The target is a Clan AA aspartic protease from a Candidatus Bathyarchaeota archaeon: MKSISYNYIDDGYSSTGRKLPNVPVVTLLLRRRDRRLQAKGLAIVDTGFDGSIYPSISLLRLLEGMKPKQVEYLFHPLYARIDCEVYELDAFLLDGSEQVSLGQVLVYAPTDPDYISDEVLIGREILNNHRILLNGPISNLNIEY

The starting design is a 63-residue minibinder: VEEDEEDEDSLYRRFRRAIRKRRKKGKKIKLRQRFKFTFIKRLDNGEEVVIPTDDLEAELLEQ

Backbone model:
């Protein structure tokens, strides 16, 4: 069994000076099927997200010129329904110079700017395919593949 | 300029216009971006180049 480890990242301080907990992230590469454009960056591991990939505004640039695979909605505990255009891309986790394929994944891009995320999220449609250890005391996560 | 599709706007372009319109009306925008994504374009000769961050992304990252 192979695995990848990622250190959590520092999340700074609250407005009152309280140290915020470190954030579990992975290094994600998303590649268009035509291979002309790809993007890499940090994605937050979010077990509360029931989809695959939820974009930040930057990631939407990757979708320019693509036709969505389908239209779908996500349920959010505060906003109820979030309507999304869903796009299919090739995804990888980066481990140094290695690219570990996640296969084809879905990006659930909200159509209303009020619902775009501050960060890119990776959710249960991907996470549930792997044994994952969230080791909070050492701010490290490990993903078996 | 001509990279934009004339028949259909991308989702990014629609968001960009919506955010700019709200800023012109003096509305507060709570949207920010903490993590930069690095974009890499593959040229016809197989060479890969990094695409620069655009002006909207730079603004959101600076918040």
């Amino acid at each position: 069994m192979k695995s990848i480890s990622y250190n959590y990242i520092d999340d700074g301080y609250s407005s009152t000076g309280r140290k915020l907990p470190n954030v579990p992230v992975v290094t994600l590469l998303l590649r268009r099927r035509d291979r002309r454009l790809q993007a890499k960056g940090l994605a937050i591991v979010d077990t509360g997200f029931d989809g695959s990939i939820y974009p930040s505004i930057s990631l939407l640039r990757l979708l320019e010129g693509m036709k969505p695979k389908q239209v779908e909605y996500l349920f959010h505990p505060l906003y109820a329904r979030i309507d999304c255009e869903v796009y299919e891309l090739d995804a990888f986790l980066l481990d140094g110079s290695e690219q570990v394929s996640l296969g084809q994944v879905l990006v659930y891009a909200p159509t209303d700017p009020d619902y775009i995320s501050d960060e890119v999220l990776i959710g249960r449609e991907i996470l549930n395919n792997h044994r994952i250890l969230l080791n909070g005391p050492i701010s490290n996560l490990n993903i078996e593949y | 300029v001509e990279e934009d599709e004339e028949d259909e706007d991308s989702l990014y372009r629609r968001f960009r216009r919506a955010i700019r319109k709200r800023r012109k009306k003096g509305k507060k925008i709570k949207l920010r971006q903490r993590f930069k994504f690095t974009f890499i374009k593959r040229l016809d000769n197989g060479e890969e180049v990094v695409i620069p961050t655009d002006d909207l992304e730079a603004e959101l990252l600076e918040q």

The site combines an exposed strand, a hydrophobic patch and a charged rim. Binder T38, I40 and R42 pair through their backbones with target K40, Q38 and R36. Beside them, binder F35, F37 and F39 cover a surface that includes target I9, I44, L42, L59 and L62. The binder's first helix lays Y12 and F15 against target I57 and L60, while binder D54 and E57 form salt bridges with target R61.

Every statement about binding here rests on computed assessments of predicted structures, with nothing measured. All substitutions are in the binder.

## Variant 1: Y12→R and Q33→M

Relative to the starting design, predicted binding deteriorates with Y12→R and Q33→M. Binder Y12 lies across target I57, L60, R61 and E64, whereas arginine keeps only the E64 packing and puts a positive charge near R61. Methionine gives up the hydrogen bond from position 33 to target S58, and the pose shifts. Lost aromatic packing and charge repulsion are plausible causes, though neither substitution is tested alone.

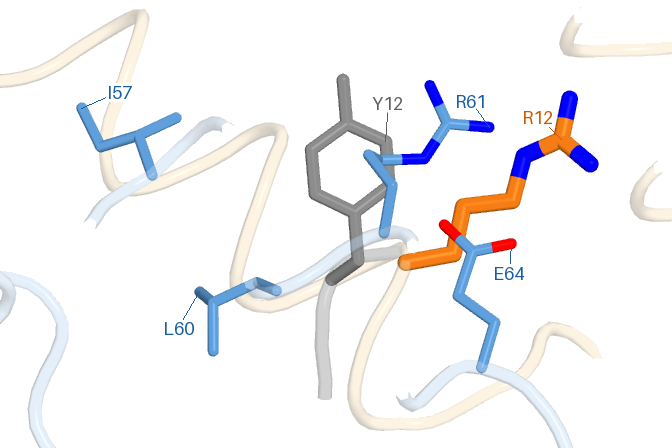
Y12→R beside target I57, L60, R61 and E64, with the old side chain in gray, the new one in orange and target residues in blue. In every panel, a dashed line is a polar contact in that particular model; the description keeps to bonds found in a majority of the models.

## Variant 2: E3→L and Q33→K

Computed affinity with E3→L and Q33→K improves on the start, making this the current lead. Neither new side chain holds a lasting contact, and the hydrogen bond to target S58 is lost again, so it appears dispensable. Elsewhere, binder R32 gains a salt bridge to target D11 and a backbone hydrogen bond to D118. The benefit may be indirect, coming from how the loop settles against this acidic edge.

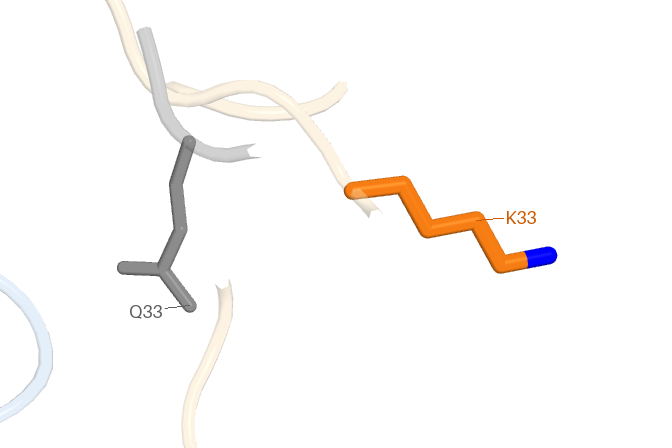
Q33→K, with the old binder laid onto the new pose and no target residue near enough to draw.

## Variant 3: R14→K and F39→I

If we introduce R14→K and F39→I, we see looser predicted binding, so neither is kept. Lysine drops the salt bridge to target E85. Binder F39 spans target A39, S58, R61 and L62, but the smaller, branched isoleucine reaches only R61. Binder R32 also loses its hold on target D118. Any of these losses could contribute.

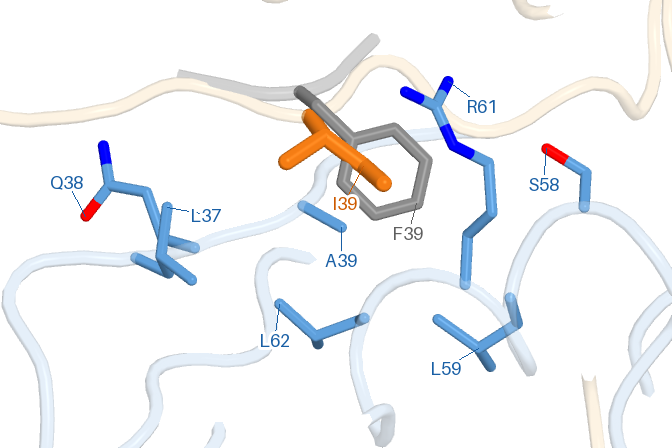
F39→I among target A39, S58, R61, L62 and their neighbors.

## Variant 4: R14→K, R22→K and K36→L

In the modelled complex, the variant with R14→K, R22→K and K36→L binds more favorably than the current lead and replaces it. The salt bridge to target E85 disappears again, though binder L11 now rests against that residue. Binder K22 preserves the salt bridge to target D114 without arginine's packing against P113, and binder L36 only grazes target K40, G41 and S58. These contacts do not explain the gain, but the E85 salt bridge is evidently not required.

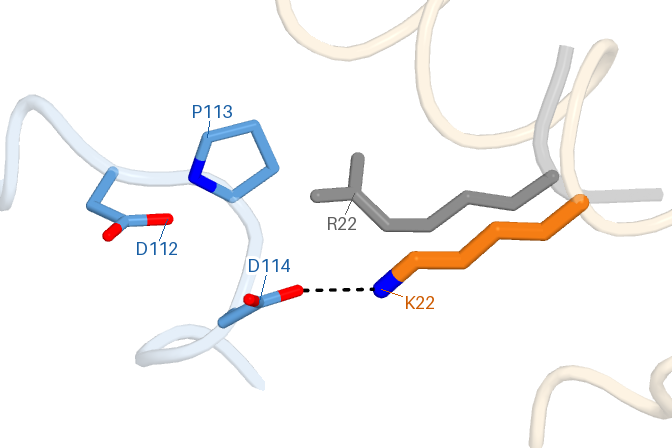
R22→K next to target D112, P113 and D114.

## Variant 5: L31→F and F39→D

With L31→F and F39→D, predicted binding deteriorates sharply relative to the current lead. No reliable pose emerges, so there are no new contacts to read. Binder L31 had been marginal, while F39 had covered target L37, A39, S58, R61 and L62. Aspartate is the likelier problem, since it removes the ring and offers a charge to a largely nonpolar surface.

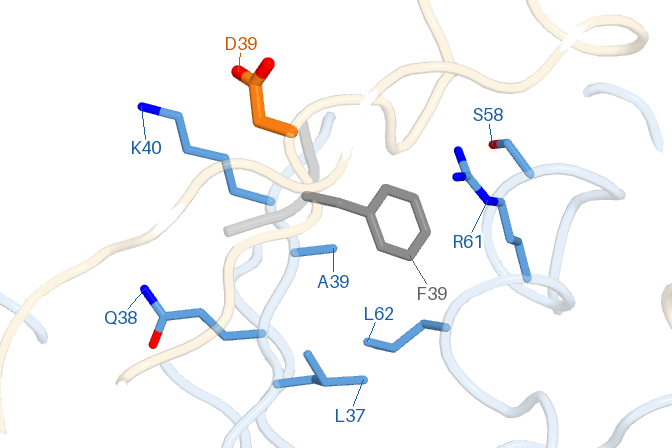
F39→D with target L37, A39, S58, R61 and L62 nearby.

## Variant 6: L31→F and T53→I

Predicted affinity for L31→F with T53→I is an improvement over the current lead, and both carry forward. Where leucine only brushed target D118, binder F31 now packs against target I57. Binder I53 lightly touches target R61, and binder E57 adds packing against that same arginine. Better hydrophobic coverage is a reasonable explanation, although the credit cannot be divided. The result also points to F39→D as the cause of the previous collapse.

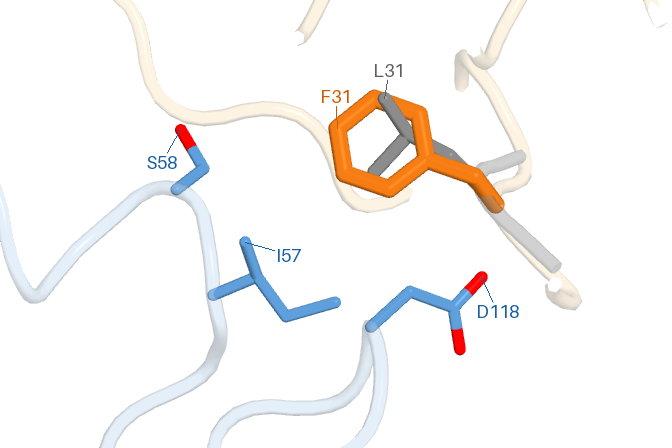
L31→F near target I57, S58 and D118.

## Variant 7: F39→E and R42→E

Introduce F39→E and R42→E, and the prediction is far looser binding. The binder has no dependable placement. In the lead, binder R42 pairs with the backbone of target R36 and packs against it, and glutamate could in principle keep the backbone bond. Another acid replacing the F39 ring is therefore the stronger suspect, though the charge reversal at 42 may add to the damage.

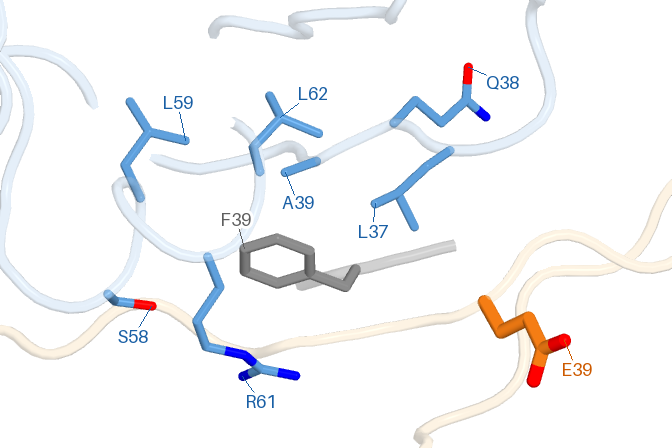
F39→E laid onto the earlier design's pose, among target A39, S58, R61 and L62.

## Variant 8: F37→V and F39→Q

The F37→V, F39→Q variant is computed to bind far less favorably than the current lead. Again the pose is too uncertain to interpret. Binder F37 normally fits against target A39, K40, G41, L42, L59 and V120, a space valine is probably too small to fill. Glutamine makes position 39 polar at the same time, so the interface can fail here without any added charge.

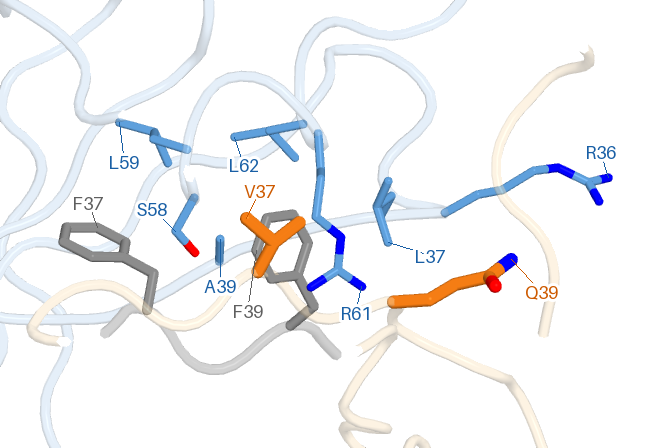
F37→V and F39→Q laid onto the earlier design's pose, with target A39, S58, L59, R61 and L62.

## Variant 9: S10→T and D54→E

For S10→T with D54→E, modelled binding deteriorates greatly against the current lead. Both look conservative, but each removes a polar interaction. Threonine touches target E64 without serine's hydrogen bond, and glutamate loses aspartate's salt bridge and packing with target R61. Binder E57 also loses its hydrogen bond to target S58. These interactions probably depend on exact reach and geometry, which keeping a hydroxyl or a charge does not guarantee.

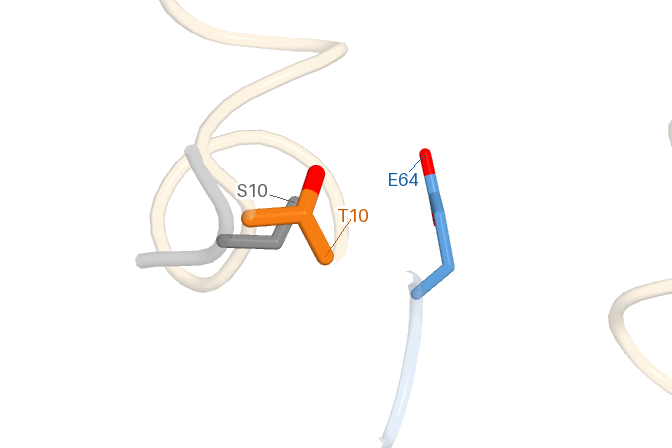
S10→T beside target E64.

## Variant 10: D4→E, F35→Y and R42→N

Expected affinity with D4→E, F35→Y and R42→N shows no real departure from the current lead, which stays. Binder position 4 has no stable contact either way, and tyrosine covers target I9, I44, D118 and E119 as phenylalanine does. Asparagine loses the packing against target R36 but keeps the backbone hydrogen bond, suggesting that strand pairing matters more here than the side chain.

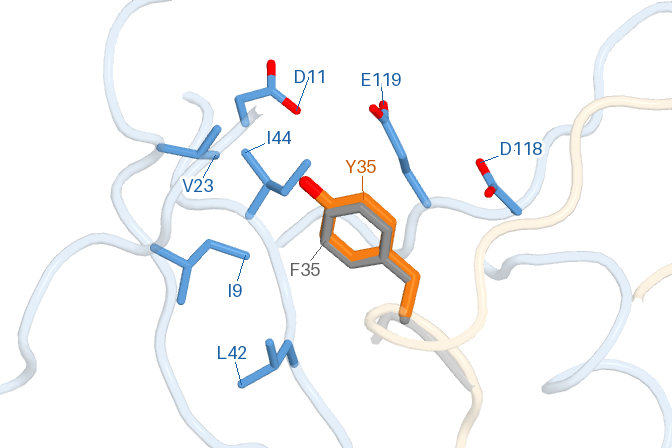
F35→Y among target I9, I44, D118, E119 and their neighbors.

## Variant 11: Y12→E and F37→Y

If we make Y12→E and F37→Y, we get much looser predicted binding. Binder E12 still touches target L60 and R61, but sits near the like charge of E64. Binder Y37 retains the ring's contacts and adds hydrogen bonds to the backbone of target G41 and L42, which do not rescue the variant. Repulsion at 12, the cost of burying a hydroxyl at 37, or both could be responsible.

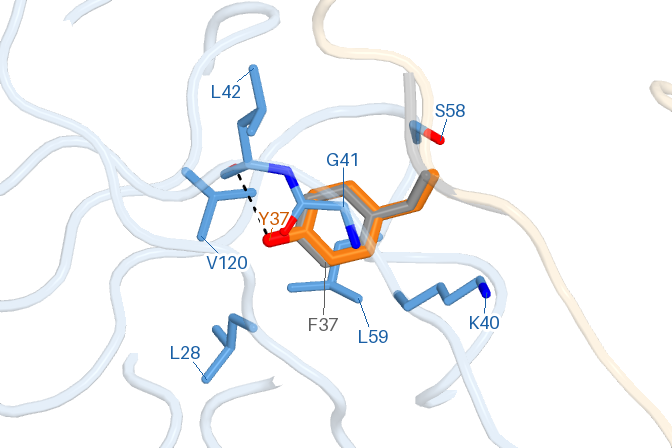
F37→Y surrounded by target G41, L42, S58, L59 and V120.

## Variant 12: K22→R and L56→I

In the computed complex, the K22→R, L56→I variant binds about as favorably as the current lead and is not adopted. The restored arginine makes no persistent contact this time, so the salt bridge to target D114 goes. Position 56 loses a glancing touch on target I57. Both interactions seem peripheral.

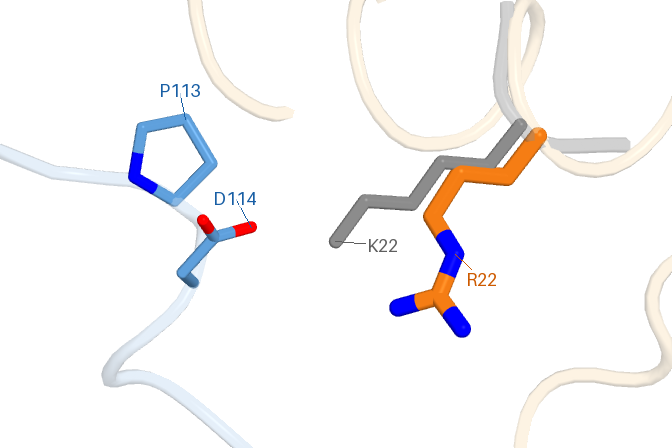
K22→R near target P113 and D114.

## Variant 13: D4→E and I51→V

With D4→E and I51→V, predicted binding is essentially unchanged, and the current lead stands. Binder position 4 remains unengaged, while valine skims target L37 and R61 just as isoleucine does. Trimming a side chain at the edge of the interface apparently costs little.

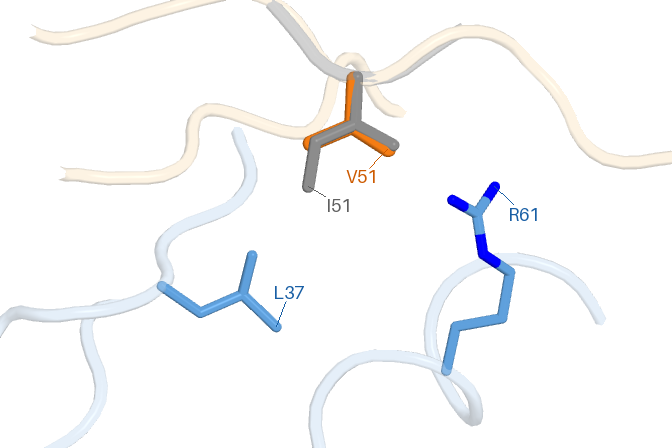
I51→V beside target L37 and R61.

## Variant 14: D4→E and F35→Y

Computed affinity for D4→E with F35→Y is level with the current lead, so neither carries forward. This is variant 10 without R42→N, and the matching outcomes suggest that asparagine was itself close to neutral. Binder Y35 again keeps the contacts with target I9, I44, D118 and E119. A partly acidic, partly nonpolar surface can plausibly accommodate the extra hydroxyl.

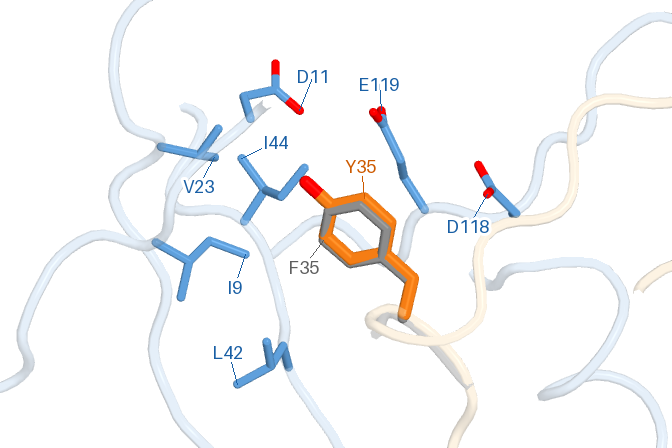
F35→Y with target I9, D11, I44, D118 and E119.

## Variant 15: I29→A, R42→H and E57→D

Introducing I29→A, R42→H and E57→D gives looser modelled binding. Alanine loses a faint contact with target I57, while histidine keeps the pairing with target R36 and adds packing against Q38. The clearest loss is at binder position 57, where aspartate still touches target S58 but gives up the hydrogen bond to it and the salt bridge to R61. Shorter reach is a likely cause, though it is not isolated.

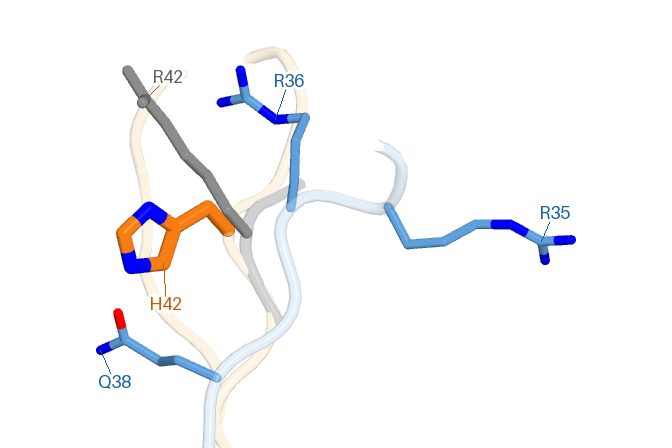
R42→H alongside target R35, R36 and Q38.

## Variant 16: F35→Y and F39→I

Modelled with the target, the F35→Y, F39→I variant binds about as favorably as the current lead, which is retained. Binder Y35 keeps its usual contacts, and I39 again reaches only target R61. This time binder F37 gains contacts with target L28 and S58, and binder K41 packs against target L37, which may compensate. Given the decline in variant 3, isoleucine at 39 seems tolerable in some sequence contexts.

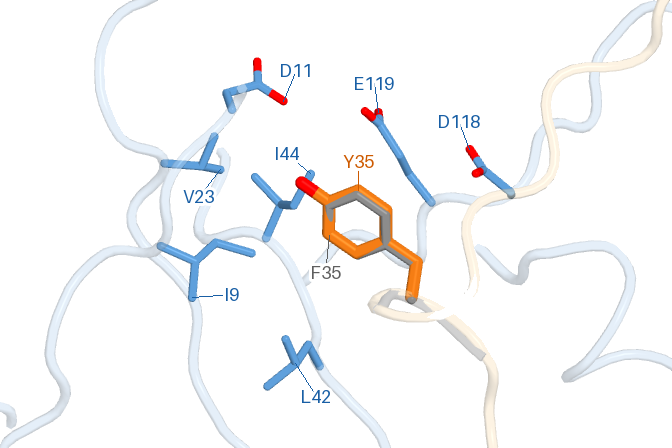
F35→Y against target I9, L42, I44, D118 and E119.

## Variant 17: K30→S, F35→R and T38→E

Relative to the current lead, predicted binding deteriorates steeply with K30→S, F35→R and T38→E. Binder R35 forms salt bridges with target D11 and E119, binder E38 forms one with target K40, and position 30 stays marginal. However, the ring's packing against target I9 and I44 is gone, as is the salt bridge from binder D54 to target R61. The new ion pairs, which must compete with water, probably cannot repay those losses.

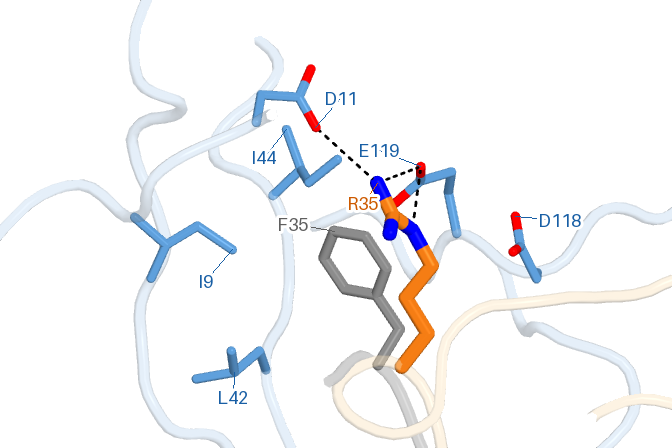
F35→R among target I9, D11, I44, D118 and E119.

The best design overall is variant 6: VELDEEDEDSLYRKFRRAIRKKRKKGKKIKFRKRFLFTFIKRLDNGEEVVIPIDDLEAELLEQ

It carries E3→L, R14→K, R22→K, L31→F, Q33→K, K36→L and T53→I. Its interface is confidently modelled, and it is predicted to bind far better than the start.

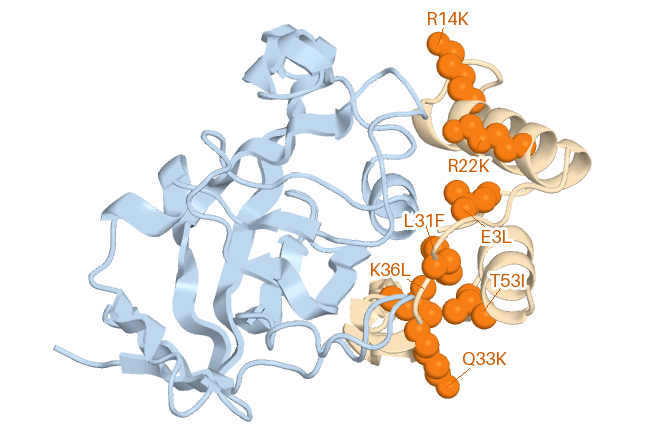
The whole final complex, with the target in pale blue, the binder in pale orange and side chains that differ from the start as orange spheres.

Against this target, the predictions favor a binder strand that pairs through positions 38, 40 and 42, with hydrophobic side chains alongside. Binder position 35 takes phenylalanine or tyrosine, 37 is best left as phenylalanine, and 39 favors phenylalanine, with isoleucine sometimes tolerated. Binder Y12, F15 and F31 extend the coverage over the region around target I57 and L60. At the rim, the favored arrangement keeps binder S10 hydrogen-bonded to target E64, and binder D54 and E57 at their present lengths around target R61. Binder positions 4, 22, 51 and 56 accept conservative substitutions.

The changes to avoid, judging from variants that each combine substitutions, are an acidic or polar residue at binder position 39, a charge at 12 or 35, and a smaller or hydroxyl-bearing side chain at 37. The predictions favor preserving aromatic packing over trading it for extra salt bridges.